The target is a DUF3303 domain-containing protein.

Target sequence: MVIETFKAGLKPVGERFARSGRMLPDNVSYIASWMESSGARCFQIMEAPNVKALTPWLDFWGDIVEFEVVPVQTSADFWAARKG

Starting minibinder sequence: QSAFARELERLKAAARRNPRDREALRAFLKYARDNGHEGAFIYFLQGKPGPFGKSVYRLLREIVKEHPEARPLIEEVIRELLAQ

Modelled complex:
């Protein structure tokens, strides 16, 4: 999970997205995201092999977005691993 | 290799095999867009490589190099998908 805070507001984020898309690295895929109702933050789920794979994407957006990266897995996978 | 990477490779191969097959091309491009790689479309239309996320861009360039006549169809499908 990535928590995105739009530190320069929605407008520059929307403009860059329209010009460039998400600009994900080849080994990262988008799954889903939810906007906070205020528009201040986005909560986004992506698939990546590791956190380091996100670095080019974090750098591309880092001037207008502040990130918190929270490694997650599905609840099913989490509990299946504990059963073993 | 992720499920995303495997499916992208399968759709890429189908689109490259028959560059006049609009449905195969659309399936590849739509899958790339839905997984957050639509930035490559924007850079392809501009004729410039993006800073990263180059696999989709390279495939489109390879198809056009091998089949220059396919460029109008590729651009039409890209613009359709970006308009959604």
């Amino acid at each position: 999970m990535v928590i995105e805070t739009f530190k320069a507001g929605l407008k520059p984020v929307g403009e860059r997205f329209a010009r460039s898309g998400r600009m994900l690295p080849d080994n990262v895929s988008y799954i889903a995201s939810w906007m906070e109702s205020s528009g201040a933050r986005c909560f986004q789920i992506m698939e990546a092999p590791n956190v380091k794979a996100l670095t080019p994407w974090l750098d591309f957006w880092g001037d207008i977005v502040e990130f918190e990266v929270v490694p997650v897995q599905t609840s099913a996978d989490f509990w299946a691993a504990r059963k073993g | 290799q992720s499920a995303f990477a495997r499916e992208l490779e399968r759709l890429k191969a189908a689109a490259r095999r028959n560059p006049r097959d609009r449905e195969a091309l659309r399936a590849f491009l739509k899958y790339a867009r839905d997984n957050g790689h639509e930035g490559a479309f924007i850079y392809f239309l501009q004729g410039k490589p993006g800073p990263f996320g180059k696999s989709v861009y390279r495939l489109l360039r390879e198809i056009v190099k091998e089949h220059p006549e396919a460029r109008p169809l590729i651009e039409e499908v890209i613009r359709e998908l970006l308009a959604q």

All structures and outcomes here are computed predictions, and none has been confirmed by experiment.

Problem: With the starting design as the reference, what does Asp34Glu, in the binder's second helix, do to predicted binding?

Solution: Predicted binding is reduced. Asp34 only grazes target Tyr30, and glutamate keeps its charge while adding one methylene group, yet the variant cannot be placed confidently on the target. So faint a contact does not explain the loss. Asp34 stays.

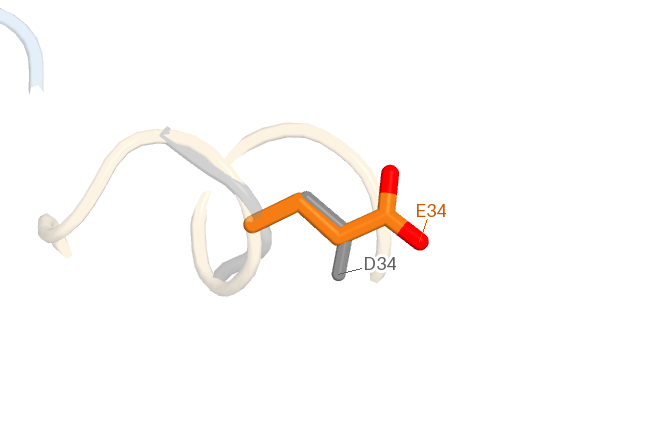
Asp34Glu, with the old side chain in gray and the new in orange; target residues, blue in close-ups, are too distant to appear here. The close-ups each come from a single predicted structure, whose polar contacts are dashed; the discussion ignores those that don't recur across predictions.

Problem: How does the binder respond to Glu38Trp in its third helix?

Solution: It is expected to be a much weaker binder. Glu38 lies against target Gly21 and hydrogen bonds to the backbone of target Arg22. With tryptophan, no reliable binding arrangement emerges. The bulky indole cannot accept a hydrogen bond as a carboxylate does, and probably fits this target loop poorly. The reference stands.

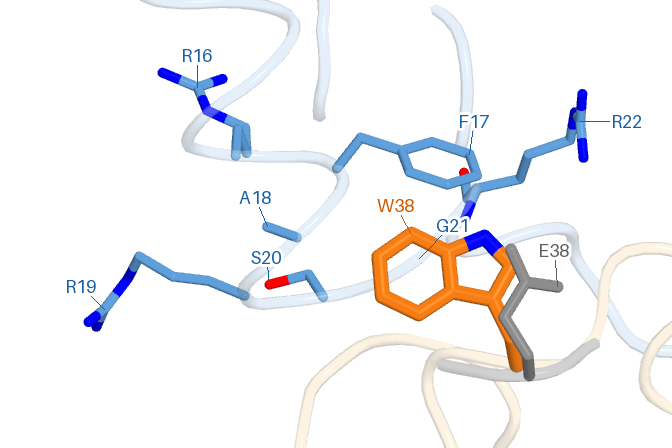
Glu38Trp overlaid on the reference pose, beside target residues Arg16 through Arg22.

Problem: What follows from combining Phe4Ile in the binder's first helix with Glu38Asp and Tyr43Thr in its third?

Solution: Predicted binding is reduced, and the mutations are dropped. In the reference, Phe4 touches target Ser29, Glu38 reaches the target's Arg22 backbone, and Tyr43 meets target Ser20 and Met23, hydrogen bonding to the serine. Each replacement is smaller and may fall short of its partners, but the new placement is uncertain and no single mutation can be blamed.

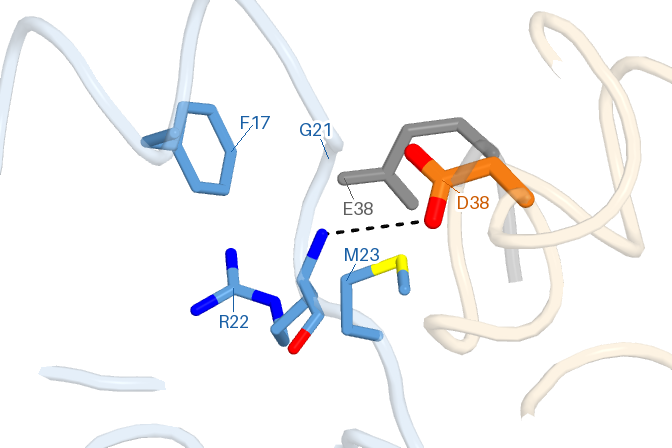
Glu38Asp with target Phe17, Gly21, Arg22 and Met23.

Problem: What is the effect of Glu38Tyr alone, in the binder's third helix?

Solution: Predicted binding is greatly reduced, so Glu38 remains. Tyrosine offers a hydroxyl, but at the end of a rigid, uncharged ring, and the complex can no longer be modelled with confidence. It seems unable to reproduce glutamate's fit against target Gly21 and the Arg22 backbone.

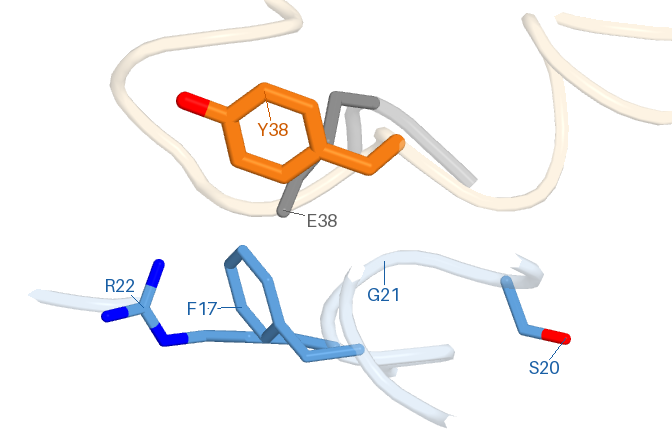
Glu38Tyr overlaid on the reference pose, with target Phe17, Ser20, Gly21 and Arg22.

Problem: Gly50Met adds a side chain to the loop between the binder's third and fourth helices. How does the variant fare?

Solution: Predicted binding is greatly improved. Gly50 has no consistent contact with the target, whereas Met50 rests against target Met23, which binder Tyr43, Pro51 and Phe52 also touch. The flexible, nonpolar side chain plausibly buries more of this hydrophobic patch. The gain comes even though binder His37 loses contact with target Asp26 and Tyr43 loses its hydrogen bond to target Ser20. This variant becomes the reference.

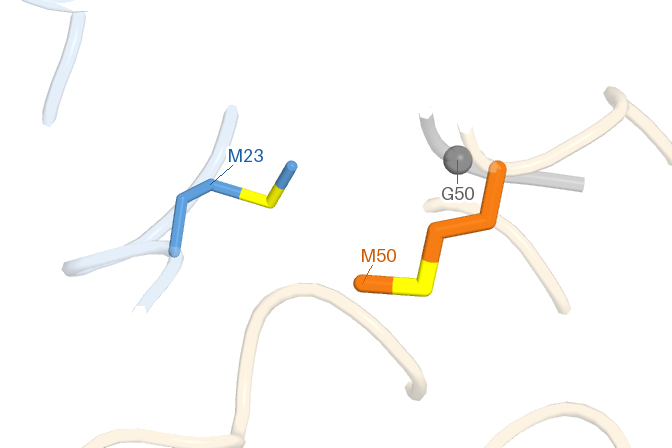
Gly50Met beside target Met23.

Problem: What happens when the binder takes His37Ala in its third helix, Gly53Arg in the following loop and Lys54Leu in its fourth helix?

Solution: A much weaker binder is expected, and the reference is kept. Alanine removes the ring that touches target Leu24 and hydrogen bonds to the Val28 backbone. Arginine adds bulk where Gly53 just brushes target Leu24 through Asp26. Lys54 bonds to target Asp26 through its backbone, which leucine could in principle also do. Without a dependable model of the complex, these effects cannot be separated.

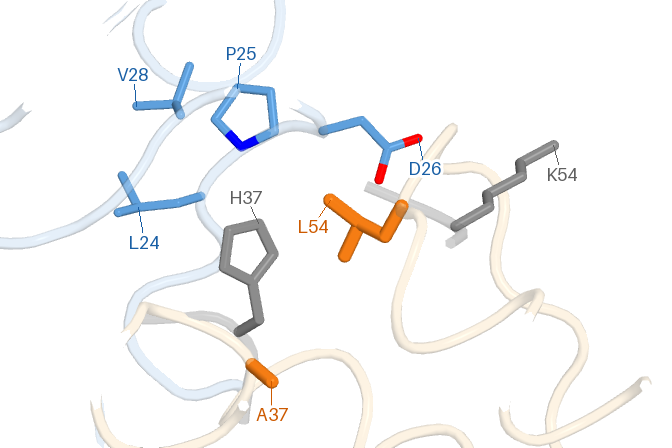
His37Ala and Lys54Leu overlaid on the reference pose, with target Leu24, Pro25, Asp26 and Val28.

Problem: How does His37Gln, a polar substitution in the binder's third helix, compare with the reference?

Solution: Predicted binding is sharply reduced. Glutamine hydrogen bonds to the backbone of target Leu24, replacing histidine's packing on that residue and its bond to Val28. Binder Asn35 also loses its backbone bond to target Tyr30, and binder Phe52 parts from target Trp57. New contacts from binder Tyr43, Pro51 and Lys54 do not compensate. Polarity alone appears insufficient here, and His37 stays.

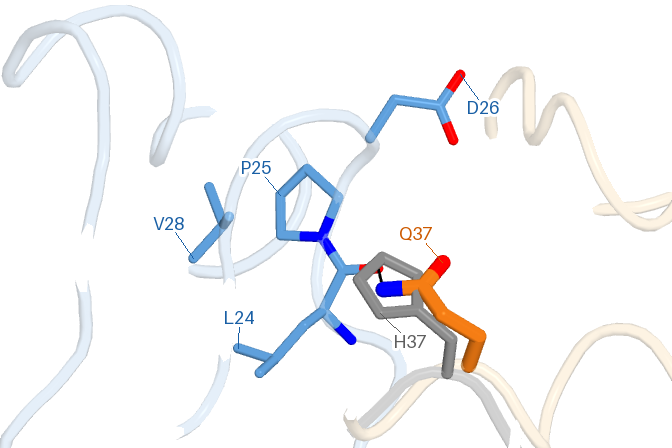
His37Gln with target Leu24, Pro25, Asp26 and Val28.

Problem: What does Gly36Ser do in the turn between the binder's second and third helices?

Solution: It greatly reduces predicted binding and is not kept. Gly36 only skims the target, while serine presses against target Arg22 and Tyr30. Its binder neighbors lose out: Asn35 gives up target Ser29 and Tyr30, and Glu38 its bond to the Arg22 backbone, although Pro51 and Lys54 gain contacts farther away. Even a small side chain may wedge this turn out of position.

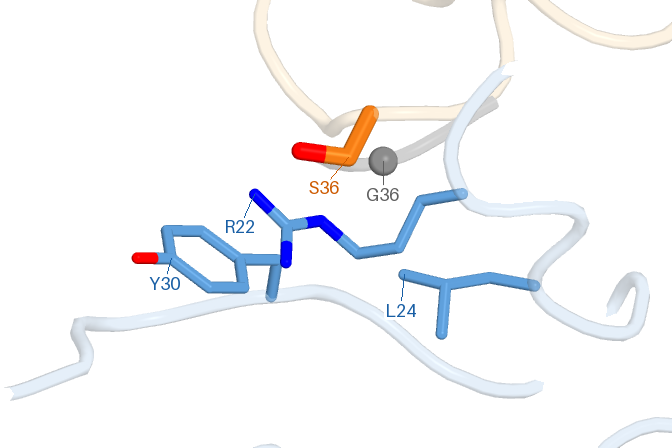
Gly36Ser with target Arg22, Leu24 and Tyr30.

Problem: Asp34Leu and Asn35Leu alter the binder's second helix, and Gly39Tyr its third. What is their joint effect?

Solution: The variant is expected to bind far more weakly, so all three are discarded. In the reference, Asn35 touches target Ser29 and shares a backbone hydrogen bond with Tyr30, while Asp34 and Gly39 hardly reach the target. Tyrosine might crowd target Ser20 and Met23, but the variant's position is unresolved and the cause remains open.

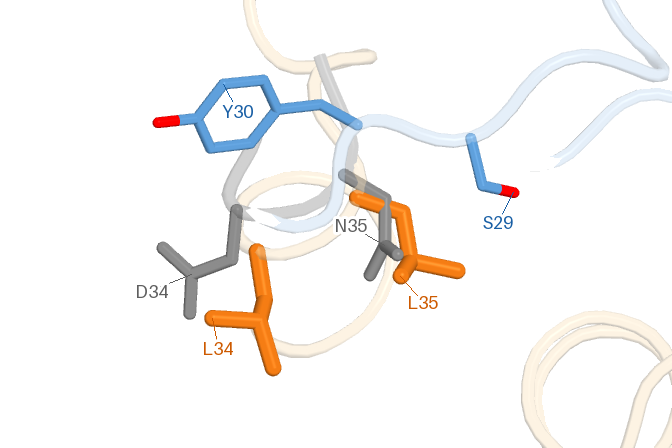
Asn35Leu and Asp34Leu with target Ser29 and Tyr30.

Problem: His37Phe exchanges one ring for another in the binder's third helix. What is the result?

Solution: Predicted binding is reduced. Phenylalanine lies against target Leu24, Pro25 and Asp26 but cannot make histidine's hydrogen bond to the Val28 backbone, and binder Asn35 loses touch with target Ser29. The loss is milder than with glutamine, suggesting that a flat ring does part of the job and histidine's polar nitrogens add to it. The reference keeps His37.

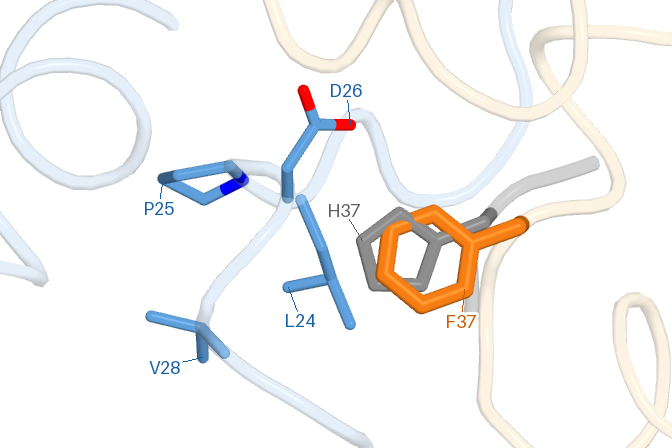
His37Phe with target Leu24, Pro25, Asp26 and Val28.

Problem: How does the binder fare with Ser2His near its amino terminus, Asn35Met in its second helix and Gly36Thr in the adjoining turn?

Solution: Predicted binding is greatly reduced, and none is carried forward. Ser2 has only a glancing contact with target Glu47, whereas Asn35 and Gly36 face the target strand bearing Tyr30. No trustworthy complex is predicted. Branched threonine could disturb the turn as serine appears to, although this trial does not isolate it.

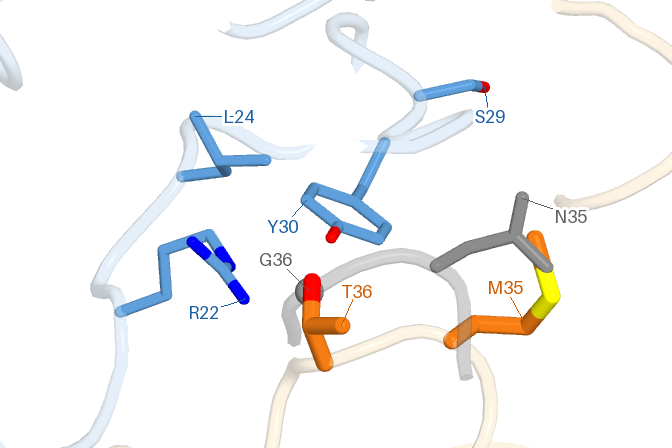
Gly36Thr and Asn35Met with target Arg22, Leu24, Ser29 and Tyr30.

Problem: What if His37Phe comes with Tyr31Phe in the binder's second helix and Lys54Asn in its fourth?

Solution: This is expected to be a much weaker binder, leaving the reference in place. Tyr31 has no stable target contact, and Lys54 uses its backbone to bond to target Asp26. The drop exceeds that of His37Phe alone, so the added mutations may matter indirectly, perhaps through the binder's fold. The placement is too uncertain to say.

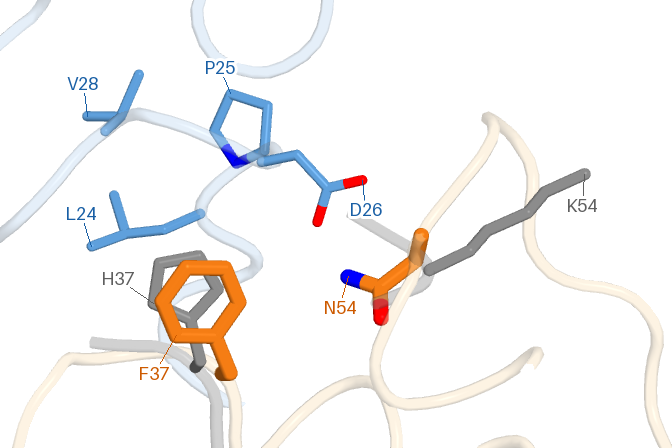
His37Phe and Lys54Asn with target Leu24, Pro25, Asp26 and Val28.

Problem: What does Tyr43Arg, in the binder's third helix, do?

Solution: Predicted binding is strongly reduced. The reference's tyrosine ring leans on target Met23, while the arginine variant finds no well-defined position on the target. A positive charge is probably a poor substitute for an aromatic face beside this nonpolar side chain. The mutation is dropped.

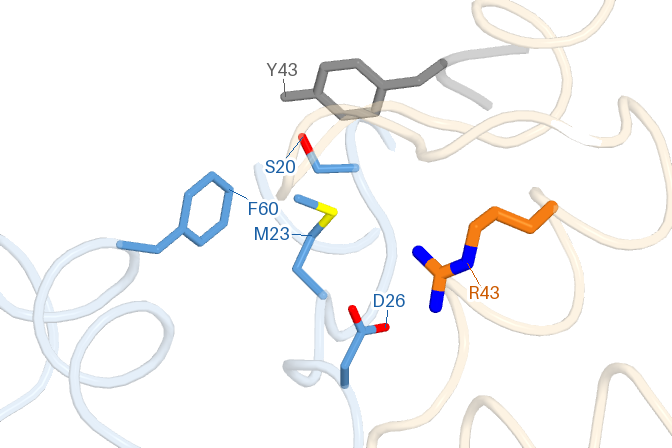
Tyr43Arg overlaid on the reference pose, with target Ser20, Met23, Asp26 and Phe60.

Problem: How do His37Met and Ile42Thr in the binder's third helix combine with Ser55Arg in its fourth?

Solution: Together they greatly reduce predicted binding, and the reference holds. Besides removing the His37 ring, they shrink Ile42, which rests on target Arg19 and Ser20, and replace Ser55, which hydrogen bonds to target Asp26 through both backbone and side chain. Arginine might seem a natural partner for aspartate, but no convincing complex supports that pairing. Any of the three could contribute.

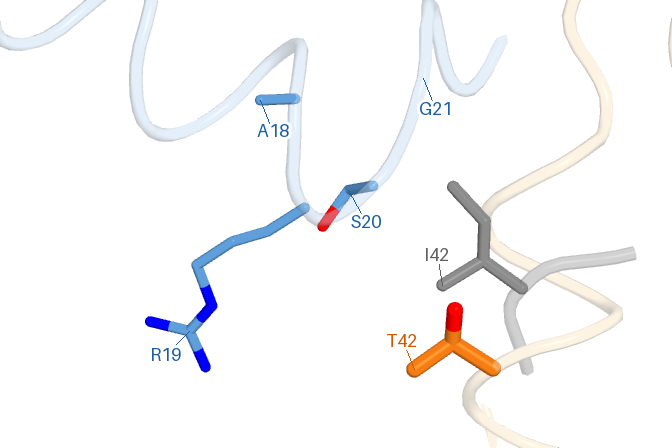
Ile42Thr with target Ala18, Arg19, Ser20 and Gly21.

Problem: Glu38Gln swaps an acid for an amide of similar size in the binder's third helix. What follows?

Solution: Predicted binding is greatly reduced. Glutamine still touches target Gly21 but loses the hydrogen bond to the Arg22 backbone. Binder Phe4 gains contact with target Asn27, and binder Gly39 a backbone bond to target Ser20, without making up the difference. With size nearly constant, the carboxylate itself seems important, which also fits the tryptophan and tyrosine results. Glu38 is retained.

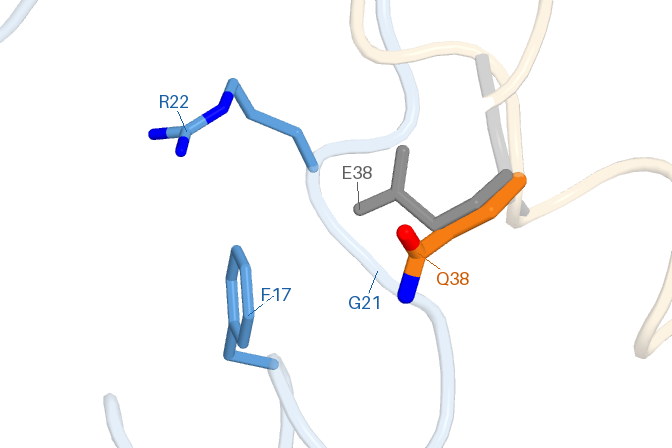
Glu38Gln with target Phe17, Gly21 and Arg22.

Problem: What comes of Asn35Phe in the binder's second helix, with His37Leu and Ile42Gln in its third?

Solution: A far weaker binder is predicted, and the set is discarded. Leucine lacks histidine's means of bonding to target Val28, phenylalanine adds bulk near target Ser29, and glutamine replaces a nonpolar contact with target Arg19 and Ser20. Losing His37 is a plausible cause given the single mutations, but the binding geometry is uncertain and the others may share responsibility.

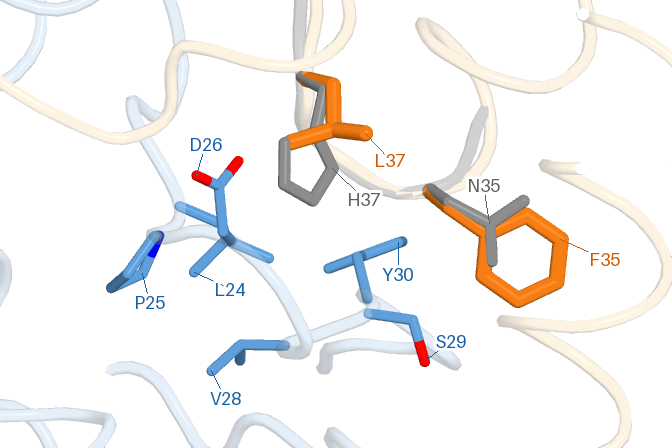
Asn35Phe and His37Leu overlaid on the reference pose, with target residues including Leu24, Val28, Ser29 and Tyr30.

Problem: How does the binder respond to Asn35Val in its second helix, Tyr43Met in its third and Pro51Trp in the following loop?

Solution: Predicted binding is much reduced, so the reference stays. Val35 preserves the contact with target Ser29 and the backbone bond to Tyr30. Met43, however, touches target Ser20 instead of Met23, and Trp51 gives up proline's contact with Met23 without finding a lasting alternative. Binder Phe52 also loses target Trp57. Uncovering Met23 is a reasonable explanation, though no mutation is tested alone.

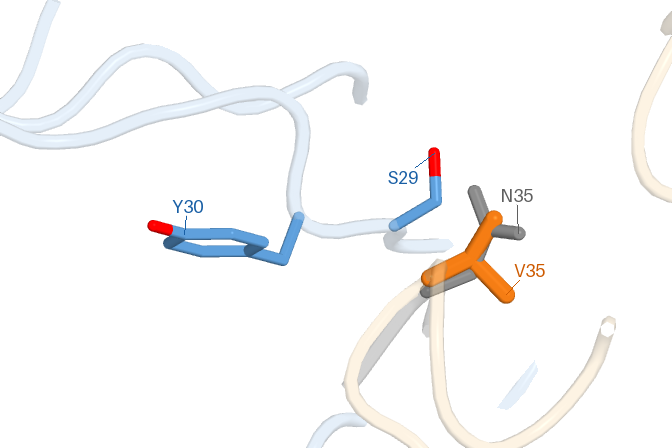
Asn35Val with target Ser29 and Tyr30.

Problem: What is the effect of Asn35Ile in the binder's second helix, Tyr43Phe in its third and Phe52Ile in the following loop?

Solution: Predicted binding is improved, and this variant becomes the reference. Ile35 keeps the backbone bond to target Tyr30, though not the contact with Ser29. Phe43 touches target Ser20 as well as Met23. Ile52 retains target Met23, Pro25, Pro56 and Phe60 while trading Trp57 for Leu24. Binder His37 and Ser55 both gain packing against target Asp26. The nonpolar replacements may let the target loop settle more snugly, but the credit belongs to the set.

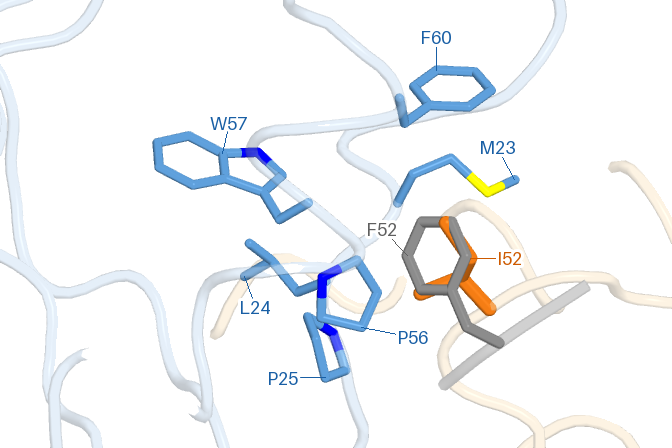
Phe52Ile with target Met23, Leu24, Pro25, Pro56, Trp57 and Phe60.

The best design overall carries Asn35Ile, Tyr43Phe, Gly50Met and Phe52Ile, and is expected to be a much stronger binder than the starting design.

Its sequence is: QSAFARELERLKAAARRNPRDREALRAFLKYARDIGHEGAFIFFLQGKPMPIGKSVYRLLREIVKEHPEARPLIEEVIRELLAQ

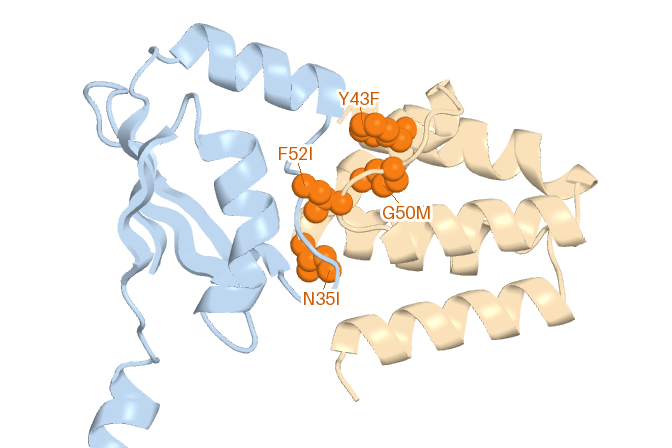
The whole final complex, with the target in pale blue, the binder in pale orange and side chains that differ from the start as orange spheres.

Against this target, the predictions favor a binder that grips the loop from Gly21 to Asp26 with both nonpolar packing and well-placed hydrogen bonds. Target Met23 is best covered by an aromatic ring at binder position 43, methionine at 50, proline at 51 and a hydrophobic side chain at 52 that also reaches target Pro25, Pro56 and Phe60. Binder Ile42 extends the packing to target Arg19 and Ser20.

The favored polar anchors are binder His37, bonding to the backbone of target Val28 and, in the best design, Pro25, and binder Glu38, bonding to the backbone of target Arg22. The binder's own backbone meets target Asp26 at positions 54 and 55, and target Tyr30 at position 35, where asparagine, valine and isoleucine all preserve the bond.

The predictions disfavor replacing His37 or Glu38, even with similar residues, adding a side chain at Gly36, lengthening Asp34 to glutamate, or putting arginine at position 43. Added contacts appear to help only while the polar anchors stay in place.